Designing a minibinder for the leucine-responsive regulatory protein

How can a small protein satisfy a surface that offers backbone hydrogen bonds, greasy side chains and charged groups side by side? That is the problem posed by this site on the leucine-responsive regulatory protein of Pseudomonadota, where a strand lies next to a helix. Every structure and outcome here comes from computation, and none from an assay.

The target sequence is: MPTKEIDRIDLKILDVLQSDGRITNQRLAERVALSPSACLSRLRMLESSGLIAGYHARIVLEQLRPTVVIYAEVSMKRHVLADFARFDALIQDIPEIVEASRVSGPFDYLLKAVVTDMVEWKELAIALLNETNGVDRVVTYIVMVDAKPFARVPITPSPSATRRLSLQLRPAPAHK

The starting binder, 74 residues long, is: GDAFITVIIIVHFPSDDEAIVEVRDEHGRVLLRETFRRPPSSGDPYAAFSKAVDVAGAVYDLTKRQRAAREAAQ

Backbone model:
Amino acid sequence: MPTKEIDRIDLKILDVLQSDGRITNQRLAERVALSPSACLSRLRMLESSGLIAGYHARIVLEQLRPTVVIYAEVSMKRHVLADFARFDALIQDIPEIVEASRVSGPFDYLLKAVVTDMVEWKELAIALLNETNGVDRVVTYIVMVDAKPFARVPITPSPSATRRLSLQLRPAPAHK
Amino acid sequence: GDAFITVIIIVHFPSDDEAIVEVRDEHGRVLLRETFRRPPSSGDPYAAFSKAVDVAGAVYDLTKRQRAAREAAQ
């Protein structure tokens, strides 16, 4: 059977699911204008193809315990593949490091860490700086405010690069 | 509205002997810059870094308490 290409309805299903991952099939079908059976068939195809990687809860961790969020820049002493591979493996075993990206620019990794206090971060950072890990420098940024939490990605590209913002921003009322 | 102070705490380990803490406001102006050097008598290669992180932690804790107090008063 030939592989089905993703169509506009499939994209709308994906967009709805990003906002409401617990939506019922009946409500999803209504939102995308399909029968429940057709909607379920499409959803199962999207899941089985791996385009939907999974479903996850977002936890407000600071309601459970004290939480400090850290971004860290990591620079390696040498730019050799073996050192990067060892560092990649090292961070997989550190649950406090919740994200890590090897980046272009003046440093090598951008890490996101979640710890209970700055003492815990200090101990983690010193562990990363151990000479056997090949790390030259760690620069620490403490998150003061989560200004825009991750919620969704844009599934549908912008309709036009020349589209002007037609919304007028209304001035806030003066309350002084 | 609350005033935002953006605290950028940069701990740098450019040598075994020195670490830097820097605090900036929301416009990027430096409010505080302290350099910590490892004492010659210390056998701990991370002594300067540890002091820098301790100061950064204290600034963070104070800023968080001040922010919480302002929000509770509103």

Each variant makes one change to the parent, meaning the best binder so far, and is compared with it.

What does S50W do in the binder's first helix? It is predicted to diminish binding. S50 only grazes target K122 and I126, and with tryptophan there the binder cannot be placed reliably. The large ring may lack room between the helices, but there are no trustworthy new contacts to confirm this. The parent keeps serine.

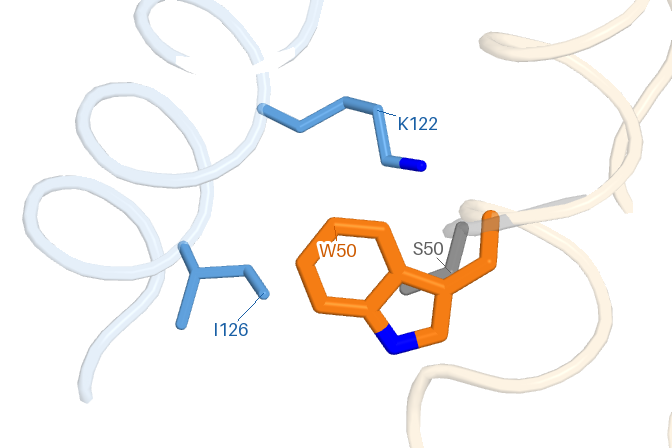
S50W beside target K122 and I126, with the old side chain in gray, the new one in orange and target residues in blue. Throughout, dashed lines are the polar contacts of just the one model drawn; the description keeps to bonds found in a majority of the models.

How does V11M fare in the binder's first strand? Predicted affinity is lower. V11 rests against target T140, while the methionine variant has no dependable modelled arrangement. Valine branches close to the backbone and favors strands, so a longer, more flexible chain may hold this segment less well. The change is dropped.

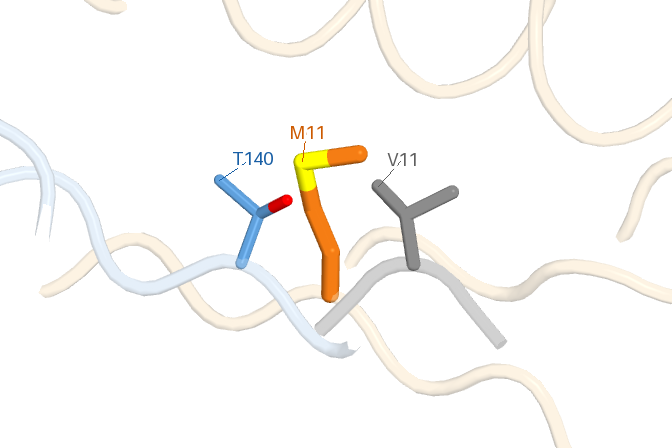
V11M, shown with target T140.

What follows from I20T, in the binder's second strand? The result is a predicted gain. Neither isoleucine nor threonine makes lasting contact with the target, but binder F13 acquires a backbone hydrogen bond to target V138. The benefit is presumably indirect, perhaps through the way the binder's sheet settles. This variant becomes the parent.

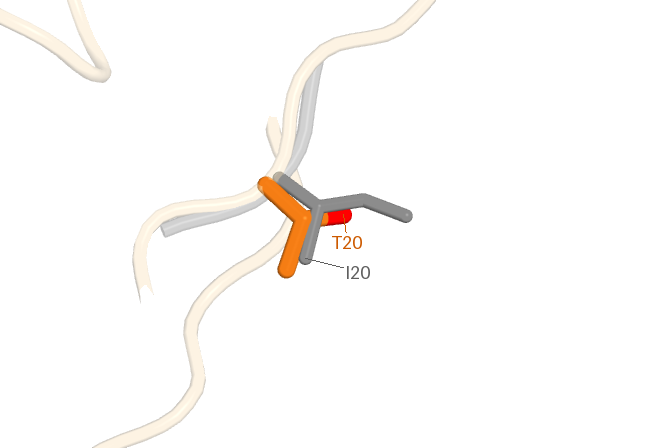
I20T, with no target residue near enough to be drawn.

Does V7S, in the first strand, help or hurt? It is predicted to boost binding. V7 brushes target M144, whereas serine has no steady partner. Meanwhile, binder I8 takes over from I9 both the backbone hydrogen bond to target I142 and the nonpolar contacts with I142 and M144. This suggests that the strand slips by one residue into a more favorable pairing. V7S is carried forward with I20T.

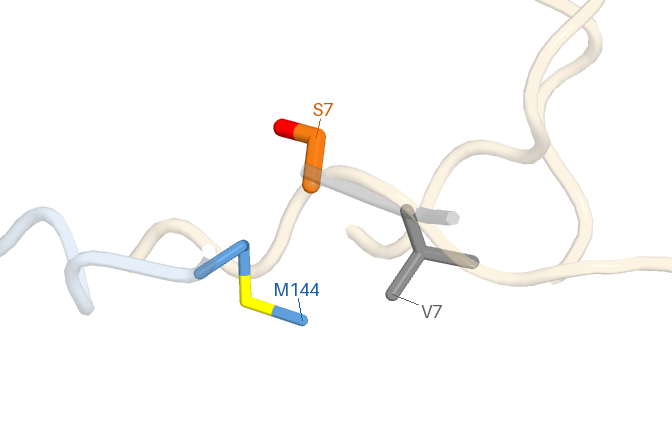
V7S, shown with target M144.

What about I8L, which swaps one isomer for another? This gives a predicted loss. I8 hydrogen-bonds to the backbone of target I142 and nestles against I142 and M144, but leucine merely skims M144. Binder I9 reclaims those contacts, and binder I10 loses its backbone bond to target T140. Isoleucine's branching seems to help hold the new strand alignment, and the parent retains it.

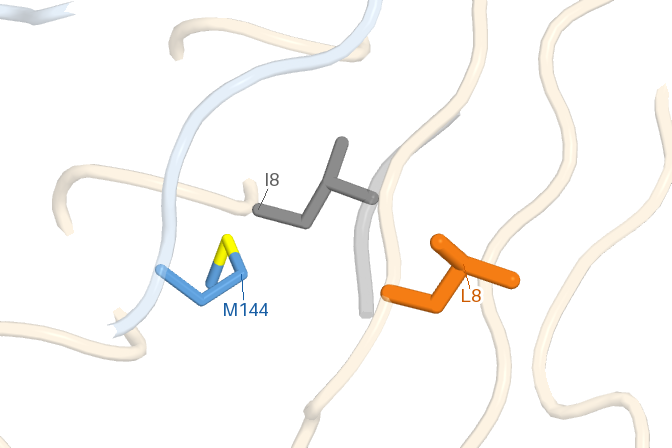
I8L near target M144, with the old binder laid onto the new pose.

How does D54E, which lengthens an acidic side chain in the helix, compare? Its predicted affinity is lower. D54 forms a salt bridge with target K122, while glutamate finds no stable partner despite having the same charge. Binder I8 also cedes its contacts with target I142 and M144 to I9. The bridge appears to depend on reach as well as charge. Aspartate stays.

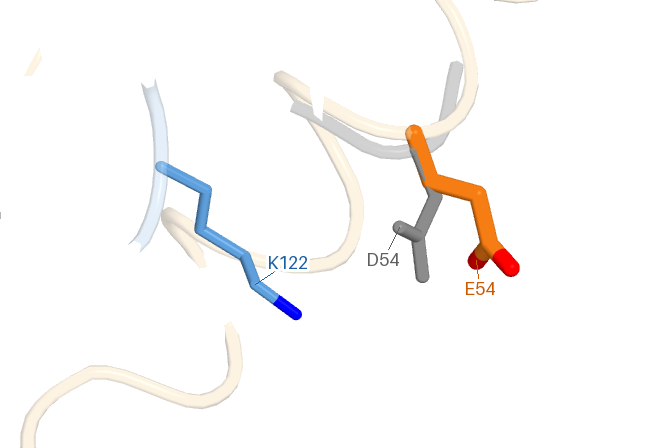
D54E, shown with target K122.

What does the unbranched side chain of I8M do in the strand? It is predicted to diminish binding. Methionine loses the backbone bond and side-chain contact with target I142, keeping only a glancing touch on M144. As with leucine, binder I9 moves in and I10 parts from target T140. Being greasy is apparently insufficient here without isoleucine's shape, and I8 remains.

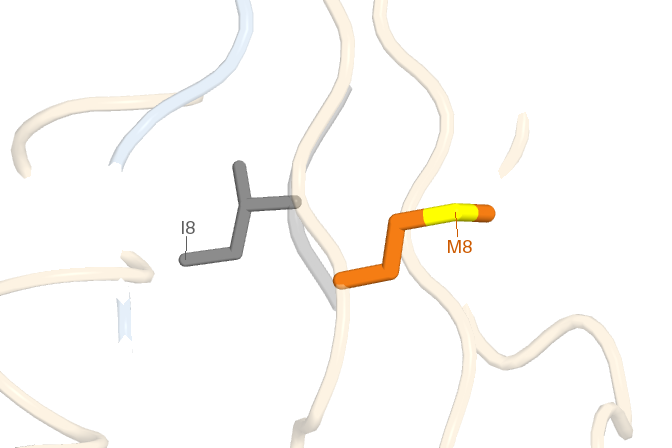
I8M, with the old binder laid onto the new pose and no target residue close enough to be drawn.

What comes of I10Y, farther along the same strand? A large predicted loss. I10 both lies against target T140 and hydrogen-bonds to its backbone, while tyrosine keeps the contact without the bond. The bond from binder I8 to target I142 also disappears, as does the contact between binder F49 and target L129. The bulky ring probably disturbs the pairing of the strands, and the change is discarded.

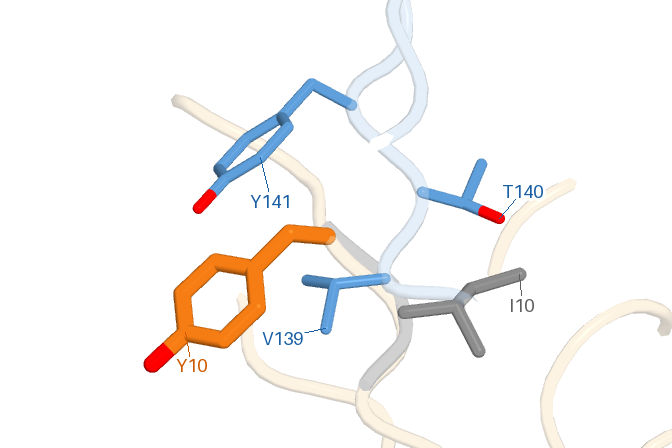
I10Y with target V139, T140 and Y141, the old binder laid onto the new pose.

And the same substitution next door, I9Y? It is predicted to be tolerated, with binding about unchanged. Tyrosine leans on target Y141 just as isoleucine does, although binder I10 loses its side-chain contact with target T140. Neighboring side chains point to opposite faces of a strand, which may leave more room at position 9. With no clear advantage, the parent stands.

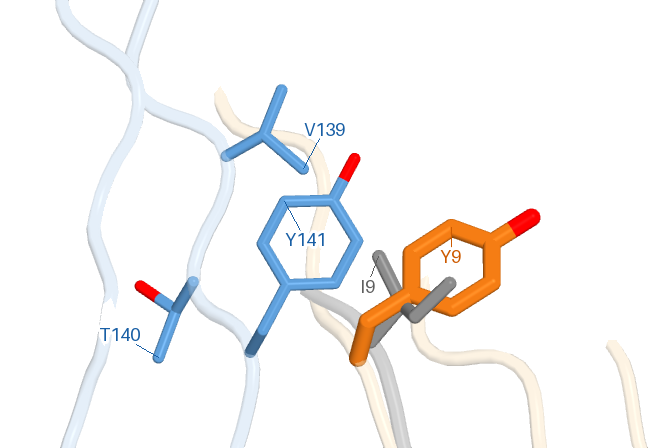
I9Y, shown with target V139, T140 and Y141.

What happens when F49E puts a charge in the binder's helix? Predicted affinity is far lower. F49 spreads across K122, A125, I126 and L129 of the target, while glutamate manages only a faint contact with L129. A carboxylate is costly to bury and probably cannot replace the ring on this mostly nonpolar patch, even with a lysine nearby. Phenylalanine is kept.

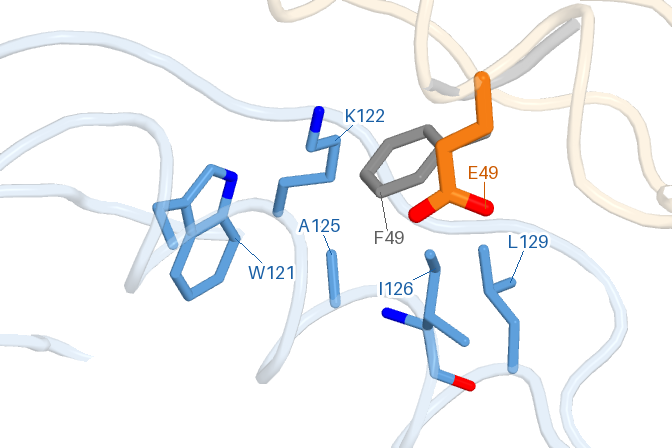
F49E among target W121, K122, A125, I126 and L129.

How does the helix respond to A56H? The change is predicted to be severely damaging. A56 lightly touches target M118 and I142, and the histidine variant yields no reliable model of the complex. A plausible reading is that alanine occupies a tight space where a larger, more polar ring cannot fit. The parent is unchanged.

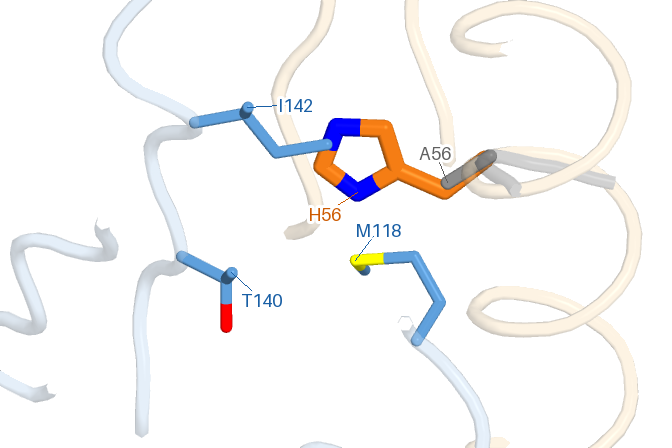
A56H, shown with target M118, T140 and I142.

What is the effect of A58E, in the same helix? It brings a large predicted gain. Neither residue engages the target steadily, and the only contact difference is that binder F49 no longer rests on target L129. The contacts do not explain this result. The variant becomes the parent, carrying I20T+V7S+A58E.

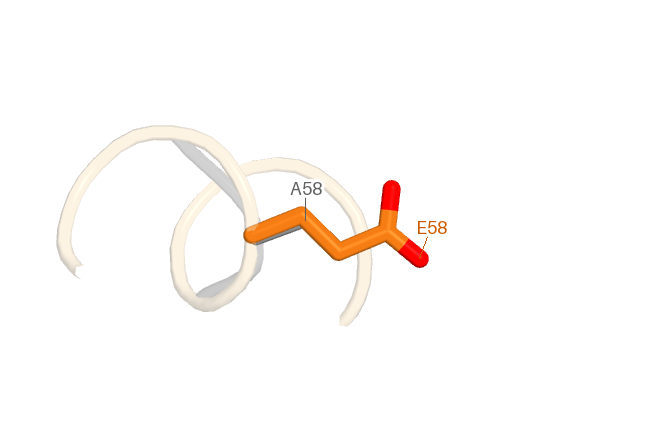
A58E, with no target residue within drawing range.

Does R67K, late in the helix, make a difference? It is predicted to diminish binding sharply. R67 lies against target M144, while lysine holds no persistent contact, and a new contact between binder S50 and target K122 does not compensate. Since both residues are positive, arginine's length and flat guanidinium group are the likely assets. R67 stays.

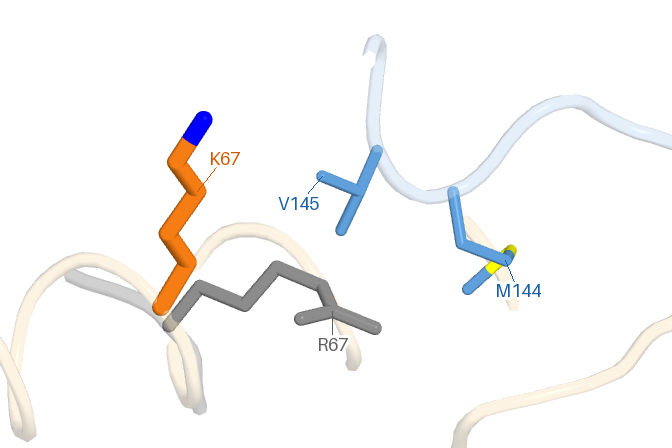
R67K, shown with target M144 and V145.

What does V11R do in the first strand? Predicted affinity falls steeply. In this parent, V11 touches target R137 and V139, but arginine retains only V139, while binder P14 picks up target D136. Repulsion from R137 may contribute, though the earlier methionine result suggests a broader preference for a compact, strand-forming residue. Valine is retained.

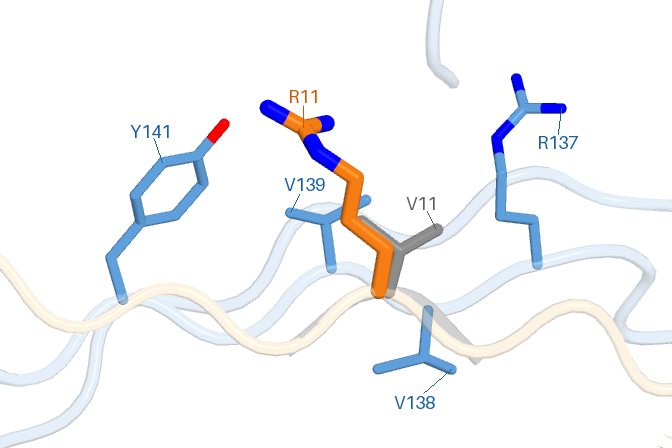
V11R beside target R137, V138, V139 and Y141.

How does G57F, which adds a ring to the helix, turn out? It is a large predicted loss. Glycine scarcely reaches target M118, and phenylalanine makes fuller contact with it, but binder Y60 loses its hold on target M144. The ring may prop the helix away from the target, gaining one contact at the cost of another. The parent keeps glycine.

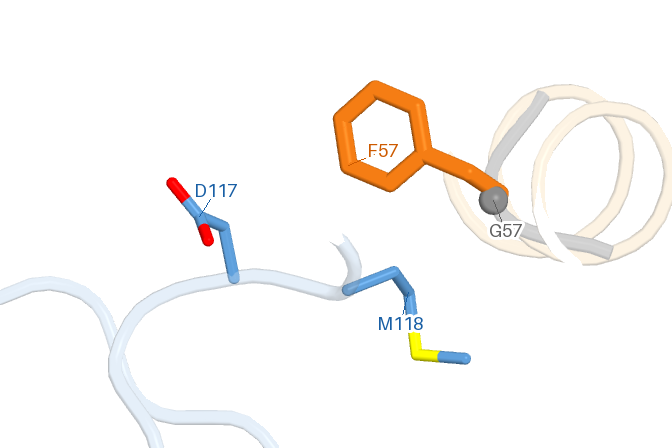
G57F, shown with target D117 and M118.

What results from I10T, a smaller and more polar strand residue? It is predicted to be highly damaging. The backbone bond from I10 to target T140 gives way to a slight touch on V139, and binder I8 loses its grip on target I142 and M144, including its backbone bond. Threonine preserves the branching, so this result and that of I10Y suggest that the position needs a nonpolar side chain of about isoleucine's size. The change is not kept.

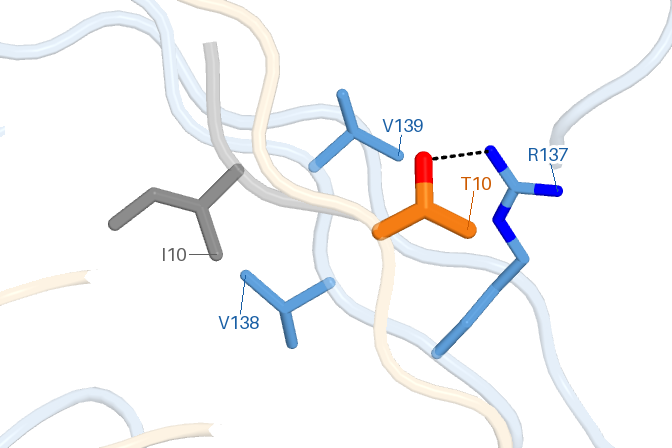
I10T with target R137, V138 and V139, the old binder laid onto the new pose.

The best design overall is V7S+I20T+A58E, with far higher predicted affinity than the starting binder and a confidently modelled interface. Its sequence is: GDAFITSIIIVHFPSDDEATVEVRDEHGRVLLRETFRRPPSSGDPYAAFSKAVDVAGEVYDLTKRQRAAREAAQ

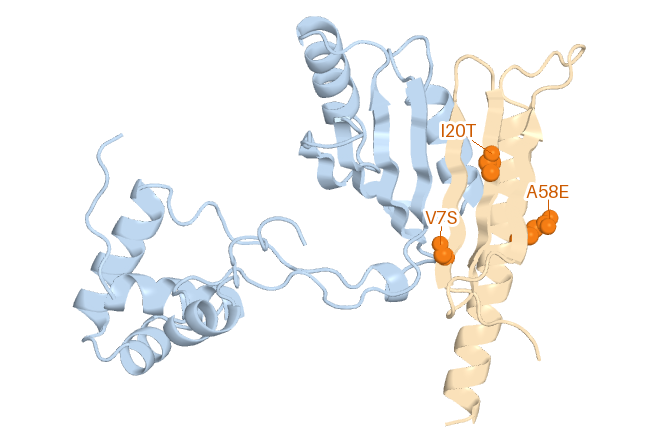
The whole final complex, with the target in pale blue, the binder in pale orange and the side chains that differ from the start as orange spheres.

What, then, does this target want from a binder? The predictions favor a strand paired with the target's own, with backbone hydrogen bonds from binder I8, I10 and H12 to target I142, T140 and V138, respectively. They prefer nonpolar side chains that branch near the backbone: isoleucine at binder positions 8 and 10, and valine at 11. Position 9 accepts either isoleucine or tyrosine against target Y141.

In the binder's helix, they favor an aromatic F49 against target K122, A125 and I126, the short acidic D54 bridging to K122, and arginine at 67 beside target M144. Binder V53, Y60 and T63 add further modelled contacts, though no variant tests them. Serine at 7, threonine at 20 and glutamate at 58 are each predicted to be advantageous without steady target contact, so positions outside the interface deserve attention too.

The predictions argue against bulky rings at binder positions 10, 50, 56 and 57, a negative charge at 49, a small polar residue at 10 and long side chains at 11. They also caution against assuming that similar residues are interchangeable, since I8L, D54E and R67K all lower predicted affinity.